# Substitutions in a minibinder against a PepSY domain-containing protein

The starting design is a 93-residue minibinder of four helices, modelled against a PepSY domain-containing protein from Rhizobiaceae, possibly just one domain of it. All structures and binding outcomes here are computed predictions, and none comes from an experiment.

Target sequence: MKRLVAIAIASWAVGTAAVASERCNVPIADWQPRKVLQAKLESVGWKVRSIRSEDGCYEAFAINAEGEKVAAFFNPKSLEILDTKIEH

Starting binder: SLDELEDEADRILEEYPELELDVVDTVRTLAKFARQPDAKKGLEQAEAYVEVVTRAIADALKEIVPSPKEQEELTNVFKSFFQELIKEKMANR

The predicted pose of the binder on its target:
């Protein structure tokens, strides 16, 4: 039996001492659902593997429309792309 | 109790793996708010995040669970789990 939730809870003790910086500075109440971002990206040809929250932003791991494997940051309210890193 | 809600959440994720990322990422995100040096700010962020993710989970369940009653029951399990997690790990520190 997988204990994914239990493992995630256990990681609370192992976290870094540094507080993650808030790159996007968007109140959490204003965030759009991850599903909306995924649909937007897929509509323009991205193949989204996953989306997580990082530094107050959404970070998507995907294959973009050009076929490149990317990790890209998005504003969680406007869903505008902020930064892209090509994964090699 | 937190243990019981944790077990129930894991069982639901085995049946509905589509929710795995939302639930696991939420726990990870709440842990980041727990590390916030301003404990009041961290708690406010965590409570706000639970409301956002609960709506996302409810929306996802509408597409995979046909019964509105079951949708509400499953959503409430995750909401209760997140709220108990905040209570146990954050509100009493």
């Amino acid at each position: 039996m997988k204990r994914l939730v239990a493992i995630a809870i256990a990681s609370w003790a192992v976290g870094t001492a540094a507080v993650a910086s808030e790159r996007c500075n968007v109140p959490i109440a204003d965030w759009q659902p991850r599903k909306v971002l995924q649909a937007k990206l897929e509509s323009v040809g991205w193949k989204v593997r996953s989306i997580r929250s990082e530094d107050g932003c959404y970070e998507a791991f995907a294959i973009n429309a050009e076929g490149e494997k990317v990790a890209a940051f998005f504003n969680p309210k406007s869903l505008e792309i902020l930064d892209t890193k090509i994964e090699h | 109790s937190l243990d019981e809600l944790e077990d129930e959440a894991d069982r639901i994720l085995e049946e509905y793996p589509e929710l795995e990322l939302d639930v696991v990422d939420t726990v990870r995100t709440l842990a980041k708010f727990a590390r916030q040096p301003d404990a009041k700010k961290g708690l406010e962020q965590a409570e706000a995040y639970v409301e956002v993710v609960t709506r996302a989970i409810a929306d996802a369940l509408k597409e995979i669970v046909p019964s509105p009653k079951e949708q509400e029951e499953l959503t409430n399990v995750f909401k209760s789990f997140f709220q108990e997690l905040i209570k146990e790990k954050m509100a009493n520190r």

The binder sits across two parts of the target. One is the largely hydrophobic N-terminal helix, where binder E6 and D10 lie by target R3 and V5, and binder L30, A31, A34 and L85 gather around target W12. The other is a more polar surface, where binder D25, R28 and K32 meet target R34 and the strand from R52 to E54, and binder helix 3 rests against target I28. Below, residues belong to the binder unless identified as the target's.

1. The first candidate combines D10K, D22I and Q36N, and is expected to reduce affinity relative to the start. In the starting design, D10 hydrogen-bonds to the backbone of target L4 and V5, D22 pairs with target R34, and Q36 has no lasting contact. The variant cannot be placed reliably, so its contacts are unknown. A lysine beside target R3 is a plausible liability, but the three effects cannot be separated.

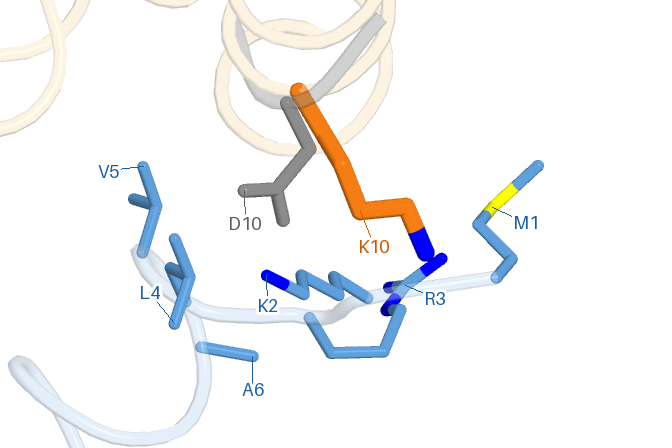
D10K laid onto the earlier pose beside target M1 to A6, with the old side chain gray, the new one orange and target residues blue. Dashes in these pictures mark polar contacts in a single prediction; the text goes by what most predictions agree on, which may be fewer bonds.

2. D10H alone, again made on the start, is predicted to be deleterious. This complex also lacks a trustworthy pose. Aspartate suits the beginning of a helix, where exposed backbone amides can donate hydrogen bonds to its carboxylate, and histidine probably serves that end of the target helix less well.

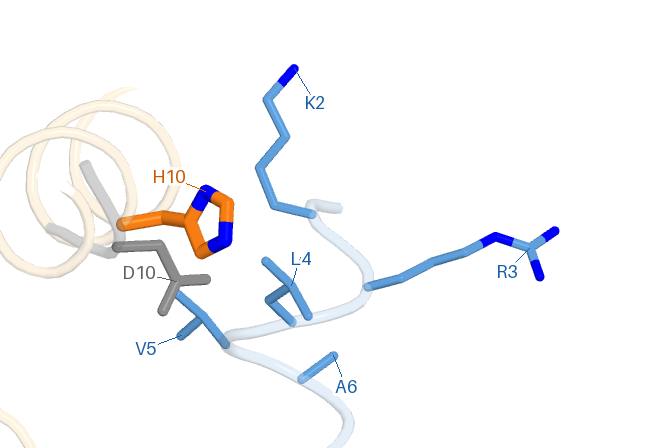
D10H with target K2, R3, L4, V5 and A6.

3. A56E brings a large predicted gain and becomes the running best. The alanine on helix 3 has no consistent partner, whereas the glutamate lies against target P33 and R34, forming a salt bridge to the arginine and a hydrogen bond to its backbone. These additions apparently outweigh the loss of the D22 salt bridge to the same arginine and of the hydrogen bond from Y49 to target S53.

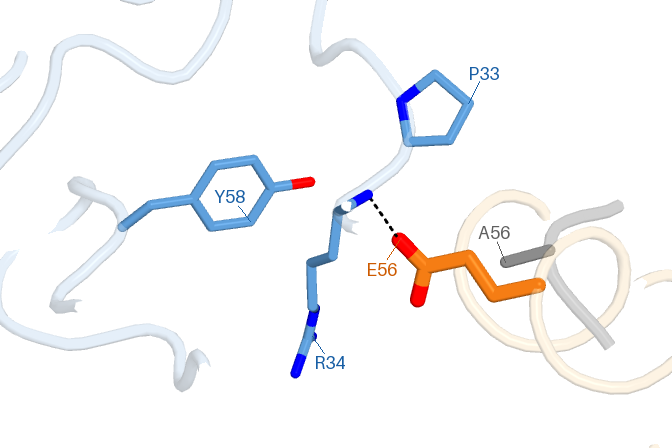
A56E with target P33, R34 and Y58.

4. With Q45E, the modelled interaction gets much weaker. Both side chains rest on target I28, but the glutamine hydrogen-bonds to target E22, while the glutamate puts a negative charge beside it. Since the shape hardly changes, trading a donor for a repelling carboxylate is the likely cause. Y49 also loses contact with target W31.

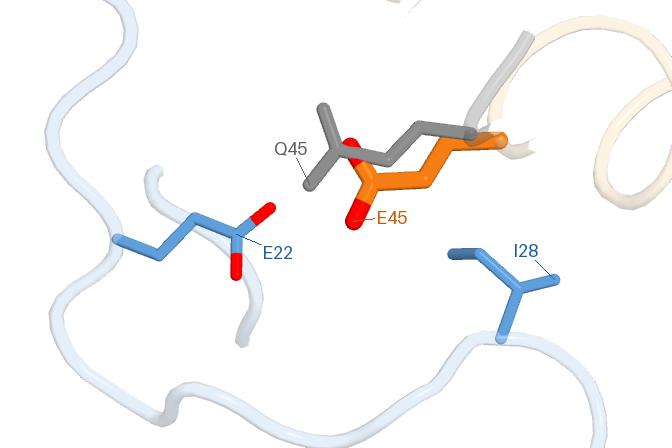
Q45E beside target E22 and I28.

5. D22L is expected to enhance affinity, and joins A56E in the running best. D22, on helix 2, has had no regular partner since E56 arrived, and leucine now lies against target R34. With D25 and E56 already pairing with that arginine's charge, a nonpolar neighbor probably offers it more than another acid does.

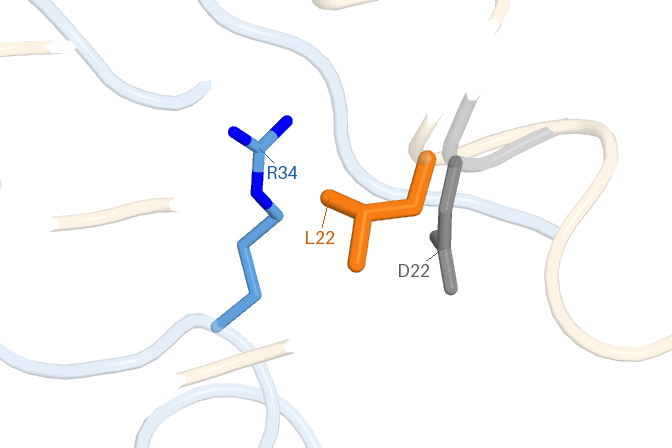
D22L next to target R34.

6. D10E is predicted to be neutral, so the aspartate stays. The longer side chain gives up the hydrogen bond to the backbone of target V5, instead touching target L4 and forming a salt bridge with target R3. Nearby, E6 leaves target A6 and I9 for residues closer to the N-terminus. The exchanges seem to balance, suggesting that either acid can do what histidine cannot.

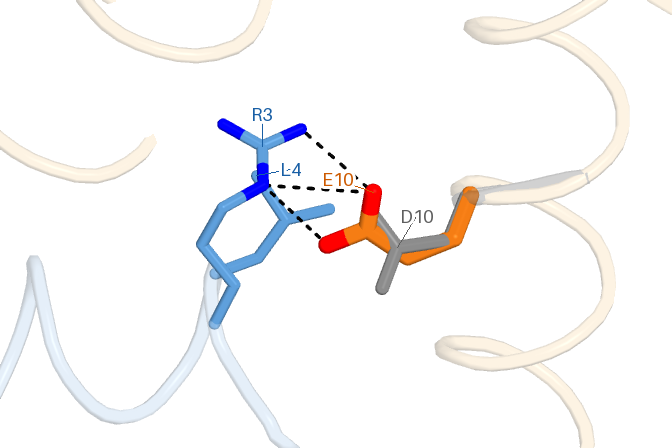
D10E with target R3 and L4, the old binder laid onto the new pose.

7. The substitution E56Q is computed to be unfavorable. Glutamine still reaches target P33 and hydrogen-bonds to target R34 and Y58, but it cannot form the salt bridge. Target S53 also switches its hydrogen bond from T29 to Y49. Because the two side chains are so close in size, the charge probably accounts for part of the value of E56.

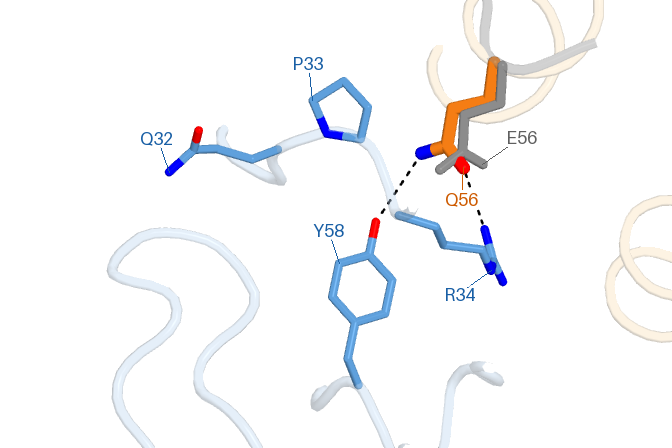
E56Q among target Q32, P33, R34 and Y58.

8. Together, D25E, Y49E and V53W give a large predicted loss. All three positions border target R34 in the running best: D25 forms a salt bridge to it, V53 grazes it, and Y49 hydrogen-bonds to it while lying against target I28, W31 and S53. No reliable pose emerges for the variant. Removing the tyrosine ring, lengthening the acid or crowding in a tryptophan could each disturb this cluster.

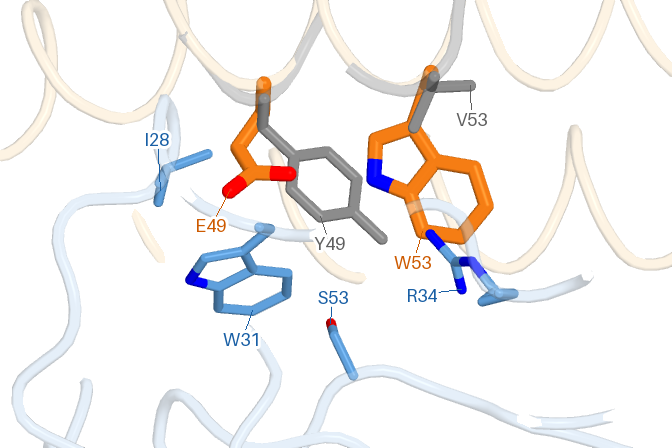
Y49E and V53W laid onto the earlier pose, with target I28, W31, R34 and S53.

9. L30F is expected to reduce affinity. Phenylalanine meets target W12 as leucine does, but the backbone of V27 loses its hydrogen bond to that tryptophan. The larger, stiffer ring may nudge the indole out of position, and a new contact between D59 and target K35 does not appear to compensate.

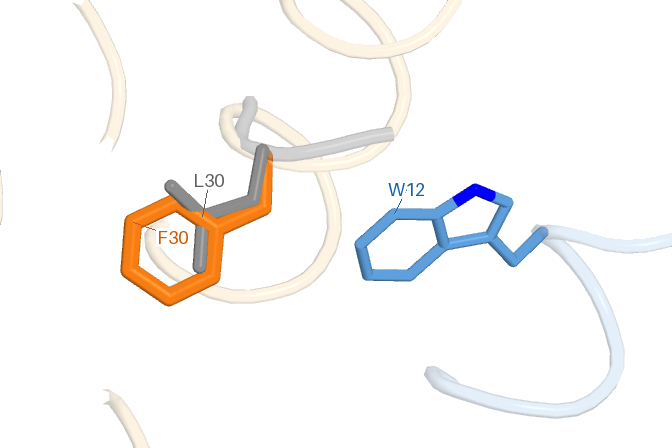
L30F against target W12.

10. Reversing a charge with D59K leaves predicted affinity about where it was, and is not kept. The aspartate only brushes target K35, and the lysine finds no stable partner. This part of helix 3 seems too peripheral for its charge to matter much.

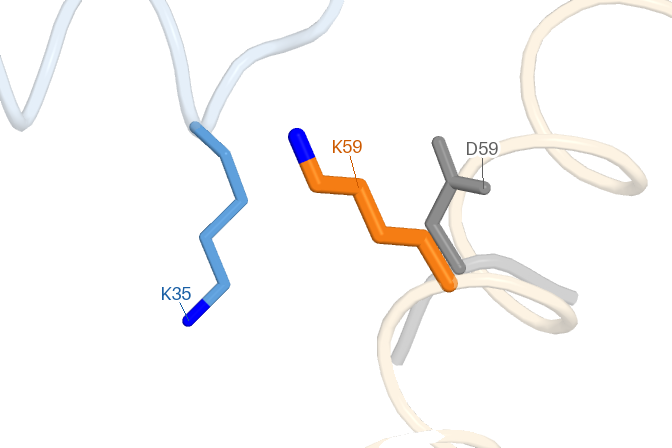
D59K near target K35.

11. The modelled interaction gets weaker with L30W. The new tryptophan rests on target A8, giving up the contact leucine makes with target W12, and helix 1 rearranges its contacts, with D10 no longer packed against target R3. Taken with L30F, this suggests that the space beside the target helix fits leucine better than an aromatic ring.

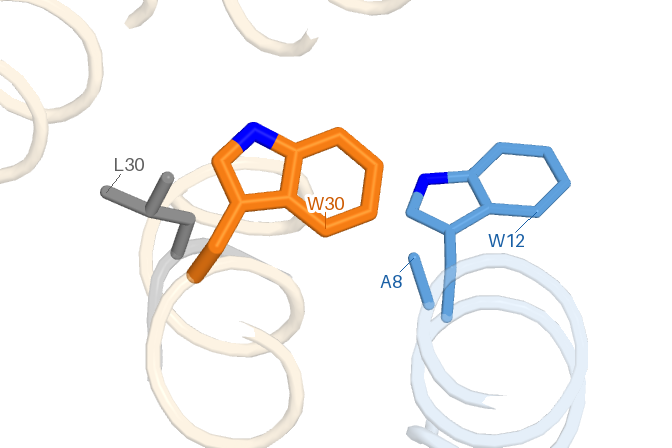
L30W with target A8 and W12.

12. T29S is computed to make little difference, and threonine is retained. Serine preserves the hydrogen bond to target S53, and Y49 gains one to the same residue. The threonine methyl group therefore looks dispensable.

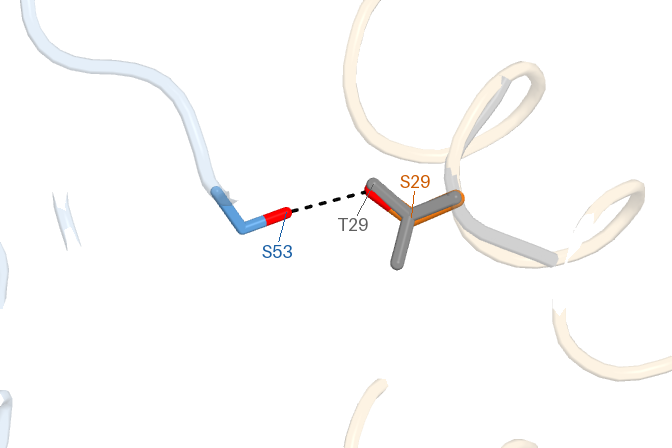
T29S beside target S53.

13. R35I produces no clear predicted gain or loss. Arginine hydrogen-bonds to the backbone of target W12 and lies along target G15 and T16, while isoleucine keeps only the last of these contacts. The contacts do not explain why so little changes. The running best keeps R35.

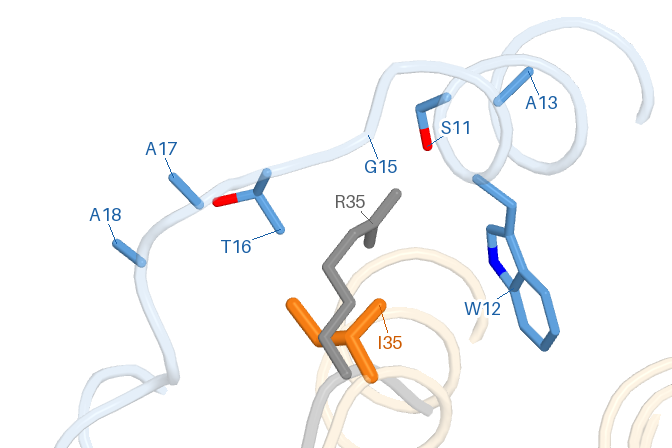
R35I alongside target S11, W12, A13 and G15 to A18.

14. The candidate carrying T29D is predicted to be neutral and is set aside. Aspartate, like threonine and serine, hydrogen-bonds to target S53, so a small polar side chain seems sufficient. The binder does settle differently, with E6 and D10 reaching target M1 while E6 leaves target V5, A6 and I9.

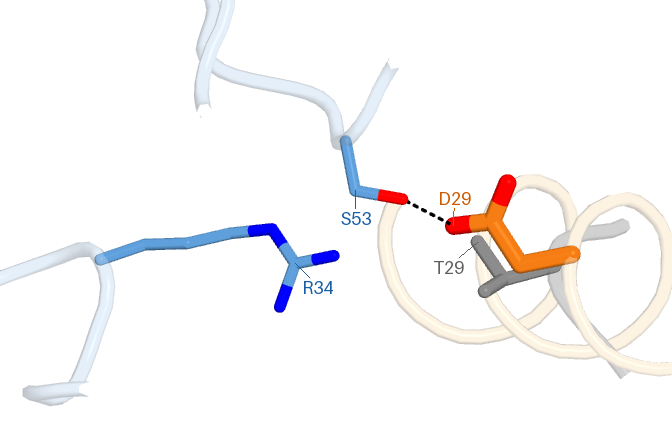
T29D with target R34 and S53.

15. V52L is computed to be favorable and enters the running best alongside D22L and A56E. Valine touches target I28, whereas leucine extends to target W31 and P33, whose rings make good partners for an aliphatic side chain. That extra reach plausibly explains the result, even though V27 loses its packing against target W12.

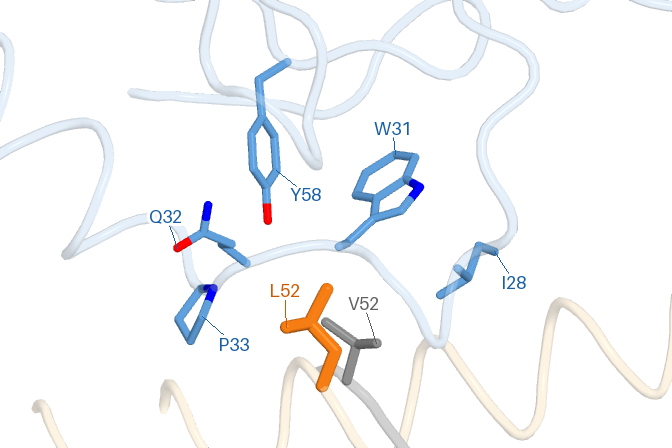
V52L among target I28, W31, Q32, P33 and Y58.

16. Combining L21G, Y49H and M90V is expected to reduce affinity sharply. Histidine only skims target I28, R34 and S53, where tyrosine packs and hydrogen-bonds, and valine scarcely reaches target W12, which methionine contacts. Glycine loses a marginal contact with target S50 and may destabilize helix 2. New polar contacts near the target's N-terminus do not offset the predicted loss, which cannot be assigned to any one substitution.

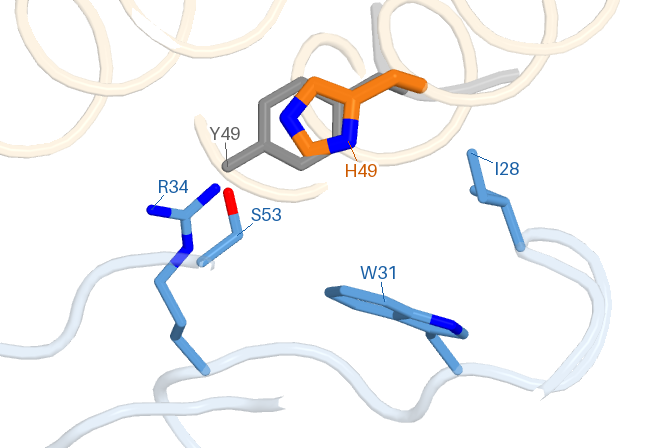
Y49H with target I28, W31, R34 and S53.

17. With R35K the modelled interaction is essentially unchanged, so arginine stays. In the current running best, R35 hydrogen-bonds to the backbone of target V14 and touches target A17; lysine makes only glancing contacts with target W12, G15, T16 and V19. As with isoleucine, the arginine's backbone hydrogen bond appears to be expendable.

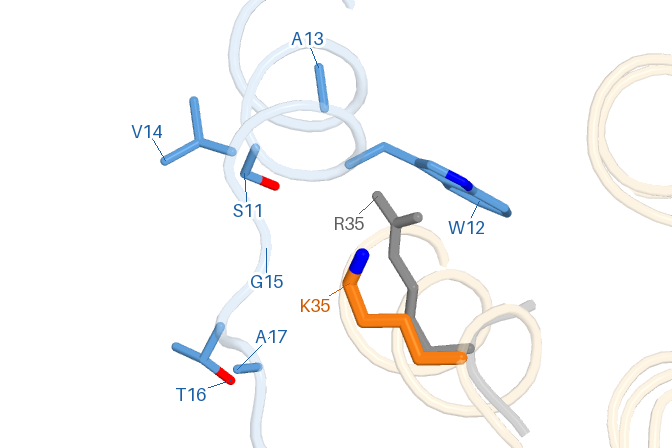
R35K alongside target S11 to A17.

18. E20V, A34L and the reversion L52V are together predicted to be beneficial, and all are carried forward. Position 20 moves from target L4 to target I7, L34 presents a larger side chain to target W12, and V52 returns from target W31 and P33 to target I28. The pose shifts too, giving D10 hydrogen bonds to the backbone of target M1 and R3. Since leucine was preferred at 52 when changed alone, the added hydrophobic surface at 20 and 34 is a reasonable explanation, though neither substitution is tested separately.

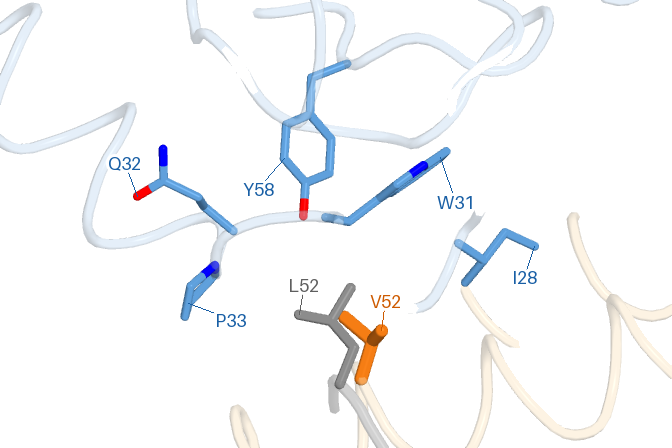
L52V among target I28, W31, Q32, P33 and Y58.

Candidate 18 is the best design overall, differing from the start by E20V, D22L, A34L and A56E. Its interface is modelled with confidence, and it represents a large predicted gain over the start.

Final binder: SLDELEDEADRILEEYPELVLLVVDTVRTLAKFLRQPDAKKGLEQAEAYVEVVTREIADALKEIVPSPKEQEELTNVFKSFFQELIKEKMANR

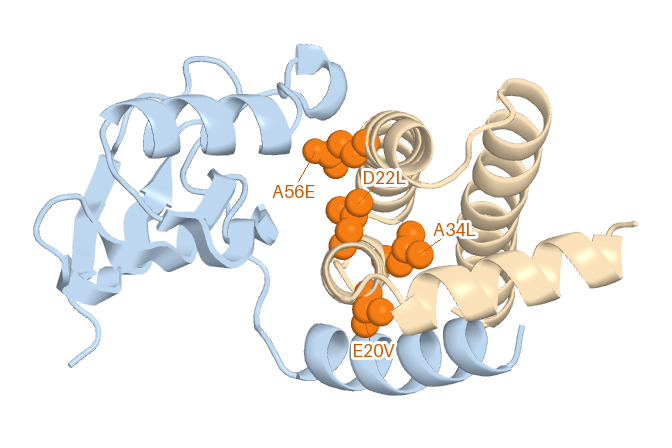
The whole final complex, with the target pale blue, the binder pale orange and the side chains that differ from the start as orange spheres.

The predictions favor a binder that surrounds target R34 with both charge and packing. Glutamate at 56 has the strongest support, outperforming alanine and glutamine, and once it is present leucine does better than aspartate at 22. D25 and Y49 complete the cluster and look worth keeping, although they are changed only in combinations. Nearby, target E22 prefers glutamine to glutamate at 45, and target S53 accepts threonine, serine or aspartate at 29. Position 52 suits an aliphatic residue, with leucine ahead of valine in the one direct comparison.

Along the target's N-terminal helix, the predictions favor an acid at 10 followed by a hydrophobic face, with leucine at 30 and, less certainly, valine at 20 and leucine at 34. Positions 35 and 59 tolerate the substitutions tried. The changes to avoid are removing the negative charge at 10 or 56, introducing one at 45, and placing a bulky aromatic ring at 30.